Scientist: The target is a DAN domain-containing protein from Neoptera: MLLRSLMLLISLSYVLAADSWRKPGCHRIGHTRNISIPDCVEFKITTNACRGFCESWSLPSIMLGFKRHPVTSLGQCCNIMESEDVPVKVLCLDGERNLIFKSAISCACYHCQKE

The starting nanobody, numbered sequentially along its chain, is: QVQLVESGGALVQPGGSLRLSCAASGFVGSINIVRWYRQAPGKEREWVAAIKISTGRTTYEDSVKGRFTISRDDARNTVYLQMNSLKPEDTAVYYCAAETPAGIITRDGNNYIMHWGQGTQVTVSS

In silico complex, binder last:
């Protein structure tokens, strides 16, 4: 009786854990970078980034004949939708510089952007 | 945790030369930049020369270019300021400062911590 209930609870926990790491979506996570600017004090900064999986699919192209691309591919990217500024005073040989780093506030699957 | 001791200050005649030393102790591996500053009586402290420890690159305040040379001796954890062609206006207390990383930045702030020495007096007069 207790063994059977314990086995069911273990099975449920395993299924839930497996699903969580495969869950599609775009999530905000901390990302630490080492910043080495010539002639400046080196430092590390942690900002929020967006990471995850977004839907993509491929369809046969809708064209008479397959002269160019017989397959059309469509997909979304895990994008930073909103960000905040993280101003940092960086000390360099020629004095202080004010740099602004971006940190993600929100993430979503959305149209892929180059910039 | 970083300690700096300046030495070499003296009274010299105009046109003379002097070498200042800045010996570092404690957690010296974190030192990124070393600067010399000076403060004349009744004036604000001003920077004079700087060196990036990892690369040896240097910069100088305009009034000392060509006369002063900052250098390093990694084996002795010491930075030098060679002062040539000294003028009466070079009279000041000379300070060295070491600049170390402030740790991981997660919000706005400075990327550095300054550590100061006690200063050494340089007097240029006849």
């Amino acid at each position: 009786m207790l063994l059977r209930s314990l086995m069911l609870l273990i099975s449920l926990s395993y299924v839930l854990a497996a699903d969580s790491w495969r869950k599609p979506g775009c999530h905000r996570i901390g990302h630490t970078r080492n910043i080495s600017i010539p002639d400046c004090v080196e430092f590390k900064i942690t900002t929020n980034a967006c990471r995850g999986f977004c839907e993509s699919w491929s369809l046969p192209s809708i064209m008479l004949g397959f002269k160019r691309h017989p397959v059309t591919s469509l997909g979304q990217c895990c994008n930073i939708m909103e960000s905040e500024d993280v101003p940092v005073k960086v000390l360099c040989l020629d004095g202080e510089r004010n740099l602004i780093f971006k940190s993600a506030i929100s993430c979503a699957c959305y149209h892929c952007q180059k910039e | 945790q970083v300690q700096l001791v300046e030495s070499g200050g003296a009274l010299v005649q105009p046109g003379g030369s002097l070498r200042l030393s800045c010996a570092a102790s404690g957690f010296v591996g974190s030192i990124n930049i070393v600067r010399w500053y000076r403060q004349a009586p009744g004036k604000e402290r001003e920077w004079v020369a700087a060196i990036k420890i990892s690369t040896g690159r240097t910069t100088y305040e305009d009034s000392v270019k060509g006369r002063f040379t900052i250098s390093r001796d990694d084996a002795r954890n010491t930075v030098y300021l060679q002062m040539n062609s000294l003028k009466p206006e070079d009279t000041a207390v000379y300070y060295c400062a070491a600049e170390t990383p402030a740790g991981i930045i997660t919000r706005d702030g400075n990327n550095y911590i300054m550590h100061w020495g006690q200063g050494t007096q340089v007097t240029v007069s006849s």

Colleague: The structures and binding effects are all computed rather than measured, and may be mistaken.

Scientist: In the binder's CDR3, Tyr112 rests against target Val41, Leu91 and Glu96, and hydrogen-bonds to that glutamate. Would the Y112L variant be preferred over the starting design?

Colleague: No, the start is predicted to bind better and remains the baseline. The variant cannot be placed reliably on the target. Leucine lacks both ring and hydroxyl, so it may cover this patch poorly.

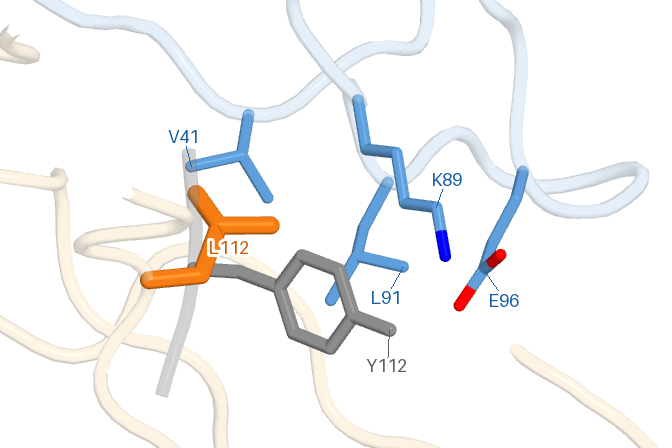
Y112L, with the old side chain gray, the new one orange, and target Val41, Lys89, Leu91 and Glu96 blue. Dashes in these pictures mark polar contacts in a single prediction; a bond that most other predictions lack is treated as absent in the text.

Scientist: Binder Asn111 touches target Val41, Phe43 and Val90, hydrogen-bonds to the Val41 and Leu91 backbones, and pairs its own backbone with Lys89. Should I expect N111A to leave binding intact, or change it?

Colleague: Change it for the better, by prediction, so this becomes the baseline. Alanine keeps target Phe43 and the Lys89 backbone bond. Binder Pro101 now reaches target Glu42, while Tyr112 trades packing against target Glu96 for Val90. A small nonpolar residue probably suits this greasy spot better than an amide that must shed water.

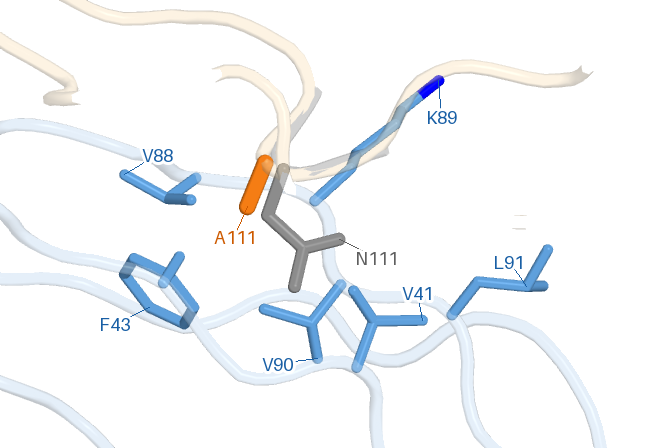
N111A among target Val41, Phe43, Lys89, Val90 and Leu91.

Scientist: In CDR1, Asn32 touches target Val41 and hydrogen-bonds to the Glu42 backbone. Is N32Q something I'd regret ordering?

Colleague: No, it improves predicted binding and is carried forward. Glutamine keeps both interactions and also lies against target Glu42, plausibly thanks to its extra methylene. The gain comes despite binder Ile33 and Pro101 losing target Leu93 and Glu42, respectively.

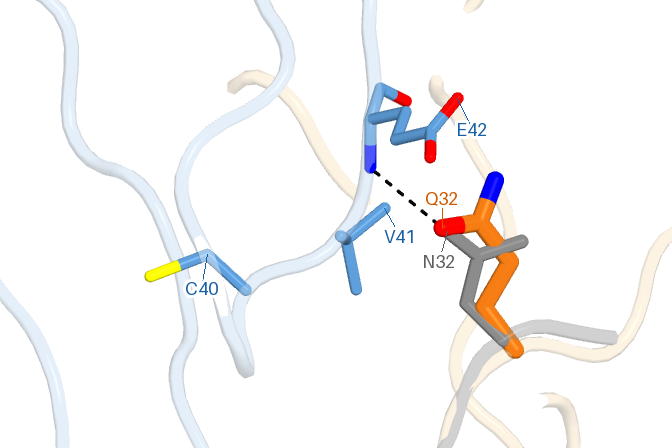
N32Q beside target Cys40, Val41 and Glu42.

Scientist: Ile33 in CDR1 sits against target Cys40, Val41 and Cys92, while Ala50 in CDR2 grazes target Leu93. Would I33Y+A50F be preferred over the baseline?

Colleague: No, the baseline is predicted to bind far better, and it stays. No dependable binding arrangement emerges for the variant. Two aromatic rings may overcrowd a snug surface, but neither substitution can be blamed alone.

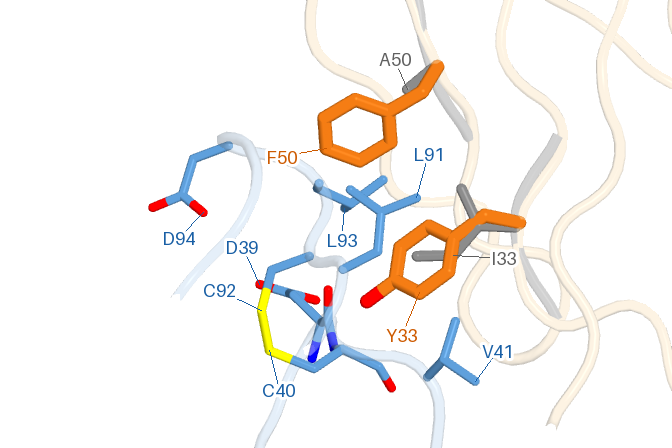
I33Y+A50F laid onto the earlier design's pose, near target Cys40, Val41, Cys92 and Leu93.

Scientist: Arg35 in CDR1 hydrogen-bonds to the target backbone at Cys92 and Leu93, and Asn110 in CDR3 touches target Lys89. Should I expect R35I+N110S to change binding?

Colleague: Expect it to stay about the same, so the baseline stands. Isoleucine meets target Leu91, and serine only brushes Lys89. Binder Thr59 gains a hydrogen bond to the target's Leu93 backbone, binder Lys52 reaches target Asp39, and binder Pro101 loses target Val41. Gains and losses may cancel.

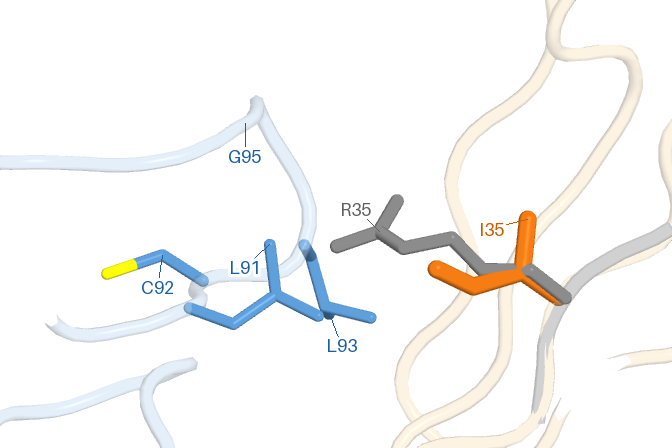
R35I near target Leu91, Cys92, Leu93 and Gly95.

Scientist: Thr59 in CDR2 leans on target Leu93. Would I regret ordering T59S?

Colleague: Not really; predicted binding is essentially unchanged, and threonine stays. Serine still touches target Leu93, suggesting that threonine's methyl group adds little.

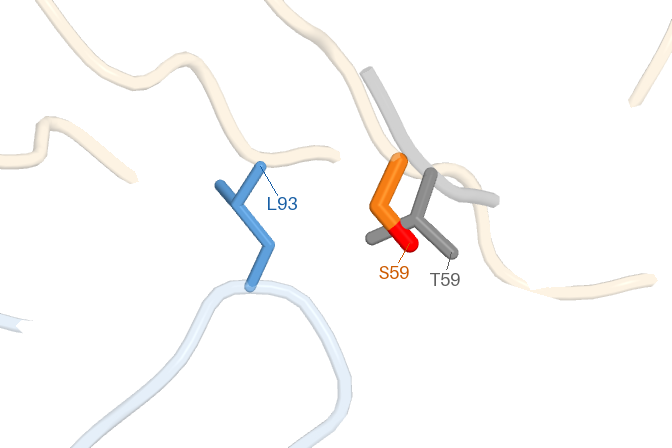
T59S beside target Leu93.

Scientist: Ile51, also in CDR2, hardly reaches target Leu93. Would I51V be preferred for engaging the target?

Colleague: No; neither is predicted to bind better, so the baseline holds. Valine is just as marginal a contact, which probably explains why removing a carbon matters so little.

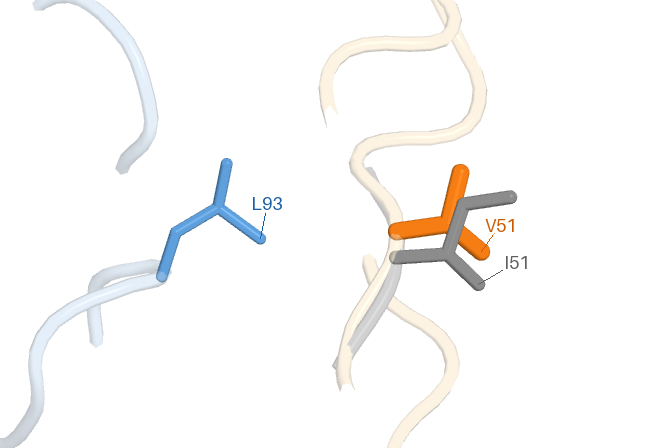
I51V with target Leu93.

Scientist: Thr100 in CDR3 just skims target Val41. Should T100V leave binding intact, or change it?

Colleague: Leave it intact, as modelled, and it isn't adopted. Valine has a similar shape and makes the same glancing contact, so the interface seems indifferent to hydroxyl or methyl here.

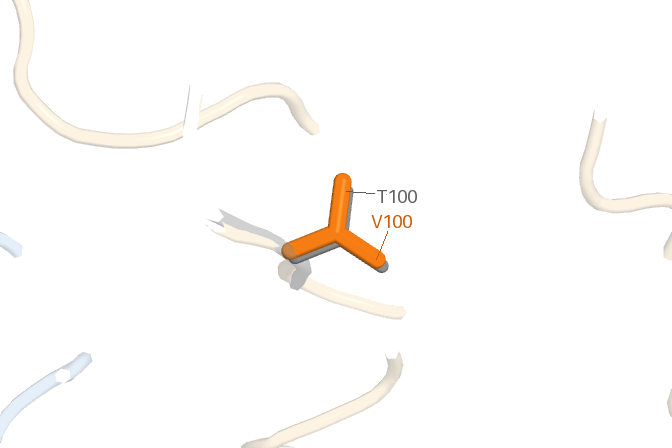
T100V, with no target residue close enough to be drawn.

Scientist: Binder Gln32 lies against target Val41 and Glu42, hydrogen-bonding to the latter's backbone. Is Q32R something I'd regret, binding-wise?

Colleague: Not really; computed binding is about level, and glutamine stays. Arginine keeps the packing but exchanges the backbone bond for a salt bridge with target Glu42, while binder Lys52 picks up target Asp39. Reaching along the glutamate, which both long side chains do, may matter more than charge.

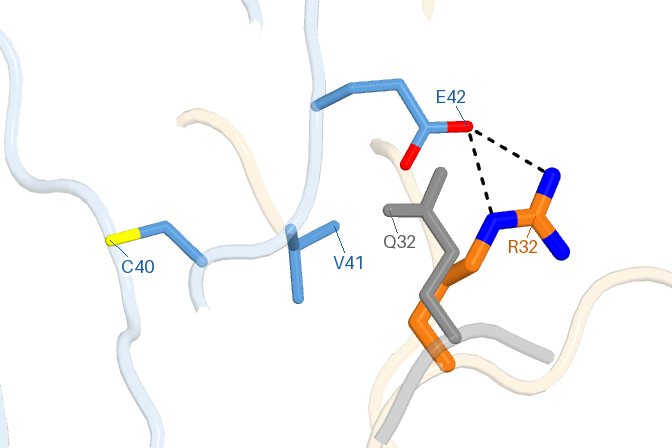
Q32R beside target Cys40, Val41 and Glu42.

Scientist: Binder Tyr112 now covers target Val41, Lys89, Val90 and Leu91 and hydrogen-bonds to Glu96. Would Y112W be preferred over the baseline?

Colleague: No; neither has a predicted edge, so tyrosine remains. Tryptophan covers the same residues and touches target Glu96 without the hydrogen bond, while binder Asn110 loses target Lys89. Taken with the leucine result, this suggests that a broad aromatic face matters more than the hydroxyl.

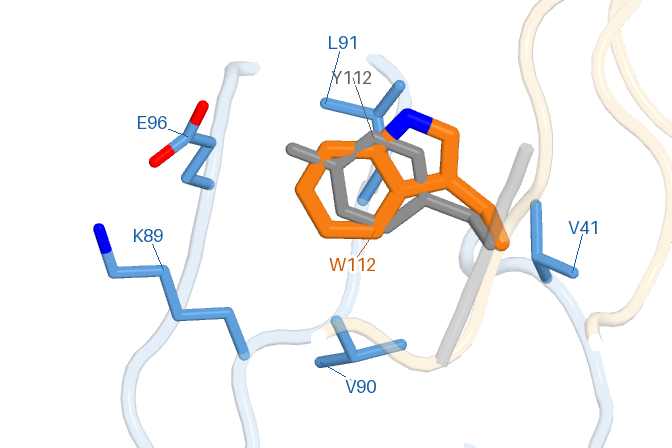
Y112W against target Val41, Lys89, Val90, Leu91 and Glu96.

Scientist: Asp108 in CDR3 rests on target Pro87. Should I expect D108P to preserve binding, or change it?

Colleague: Predicted binding changes for the better, and proline joins the baseline. It touches target Val86 as well as Pro87. Its nonpolar ring probably suits that pair better than a carboxylate does, and may steady the loop where binder Gly109 pairs with the target's backbone.

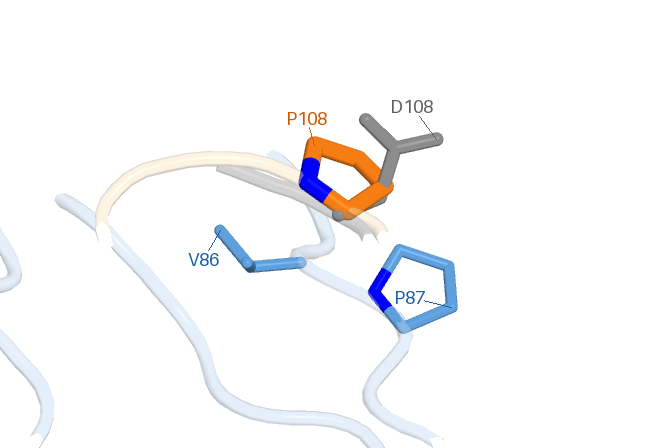
D108P beside target Val86 and Pro87.

Scientist: Also in CDR3, Glu99 touches target Leu91, and Pro101 touches target Val41. Would I regret ordering E99A+P101S?

Colleague: No, the pair improves predicted binding, and both are kept. Alanine only grazes target Val41 and Leu91, as serine does Val41, Glu42 and Phe43. Elsewhere, binder Ala50 settles against target Leu93, and binder Tyr112 against target Glu96. Removing a charge beside leucine or relaxing the loop might improve the fit, but their contributions can't be separated.

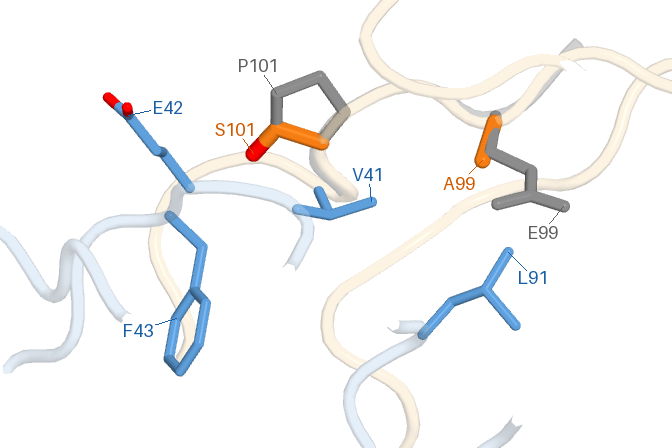
E99A+P101S near target Val41, Glu42, Phe43 and Leu91.

Scientist: Ile105 in CDR3 contacts target Phe43 and Ile45, and pairs backbone to backbone with Lys44 and Thr46. Would I105V be preferred?

Colleague: No; neither is expected to bind better, so isoleucine stays. Valine preserves all those interactions, probably because it too is hydrophobic, beta-branched and comfortable in a strand.

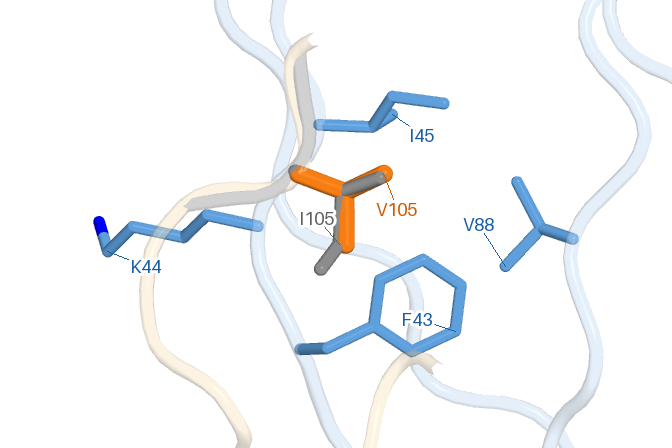
I105V alongside target Phe43, Lys44, Ile45 and Val88.

Scientist: Binder Tyr112 spans target Val41, Lys89, Val90, Leu91 and Glu96, still hydrogen-bonding to the glutamate. Should Y112R leave binding intact, or change it?

Colleague: Change it, much for the worse in the prediction, so the baseline is retained. Arginine finds no stable contact, and the binder shifts. Binder Ile104 slips from target Lys44 to Phe43, and binder Ile105 loses target Phe43 and its Lys44 backbone bond. Binder Arg35 gains a bond to the target's Gly95 backbone and binder Ala99 meets target Leu91, apparently without compensating. A flexible, charged chain seems a poor replacement for the ring, even with a glutamate nearby.

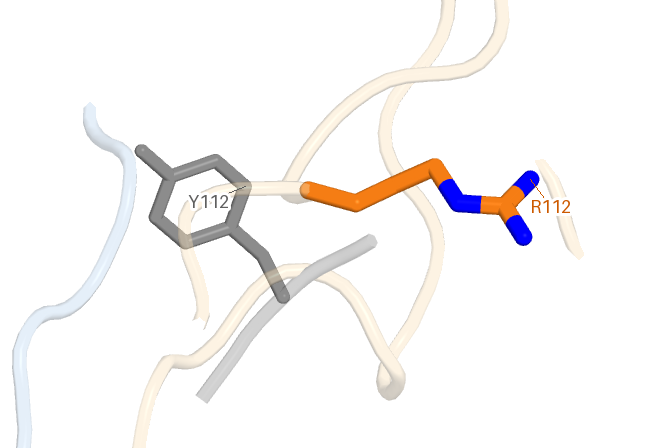
Y112R with the old binder laid onto the new pose, and no target residue close enough to be drawn.

Scientist: Binder Ala111 touches target Phe43 and pairs with the Lys89 backbone. Is A111E something I'd regret ordering?

Colleague: Probably; predicted binding gets worse, and alanine stays. Glutamate keeps both interactions, adds target Val41, Val88 and Val90, and hydrogen-bonds to the Leu91 backbone, while binder Ile105 loses target Phe43. As with asparagine, the extra contacts probably fail to repay the cost of burying a larger, polar group among hydrophobic residues.

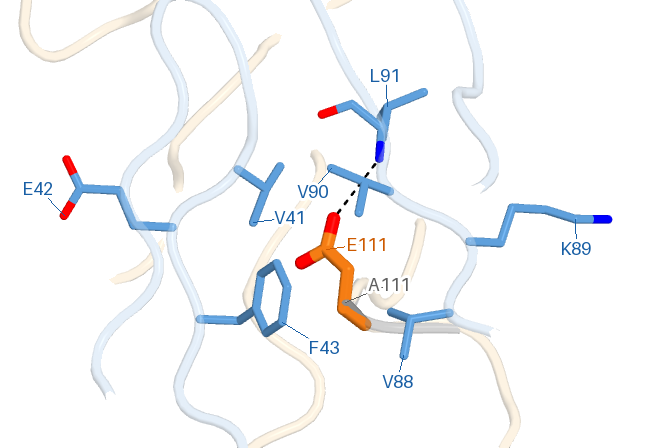
A111E among target Val41, Phe43, Val88, Lys89, Val90 and Leu91.

Scientist: Which design comes out best overall?

Colleague: The one carrying N32Q+E99A+P101S+D108P+N111A, which has a confidently modelled interface and is predicted to bind far better than the start: QVQLVESGGALVQPGGSLRLSCAASGFVGSIQIVRWYRQAPGKEREWVAAIKISTGRTTYEDSVKGRFTISRDDARNTVYLQMNSLKPEDTAVYYCAAATSAGIITRPGNAYIMHWGQGTQVTVSS

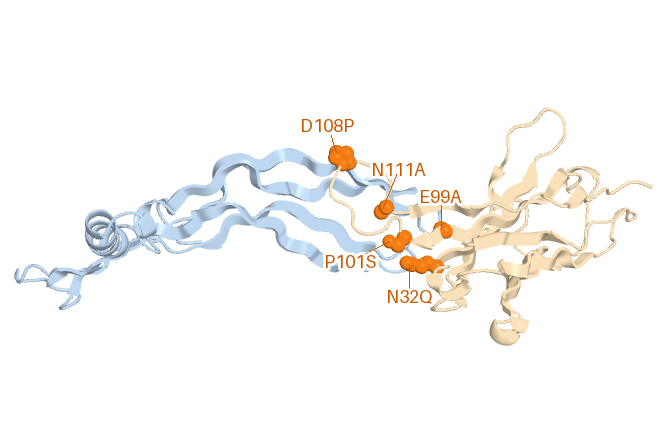
The whole final complex, with the target pale blue, the binder pale orange, and side chains that differ from the start as orange spheres.

Scientist: What does this target want from a binder?

Colleague: The predictions favor a CDR3 that pairs with the target's strands through the backbones of binder residues 105, 109 and 111, backed by largely nonpolar side chains. That means isoleucine or valine at 105, proline at 108, a small alanine at 111 and an aromatic tyrosine or tryptophan at 112. Binder Ala99 and Ser101 are favored as a pair.

Outside CDR3, they favor a long polar residue, glutamine or arginine, at binder position 32 beside target Glu42. Binder Ile33, Arg35, Ala50, Lys52 and Thr59 gather around target Leu93, and binder Arg57 forms a salt bridge with target Asp39. Conservative substitutions at binder positions 51, 59 and 100 make little difference.

The predictions argue against leucine or especially arginine at 112, larger polar or charged residues at 111, and bulky rings at 33 and 50 together.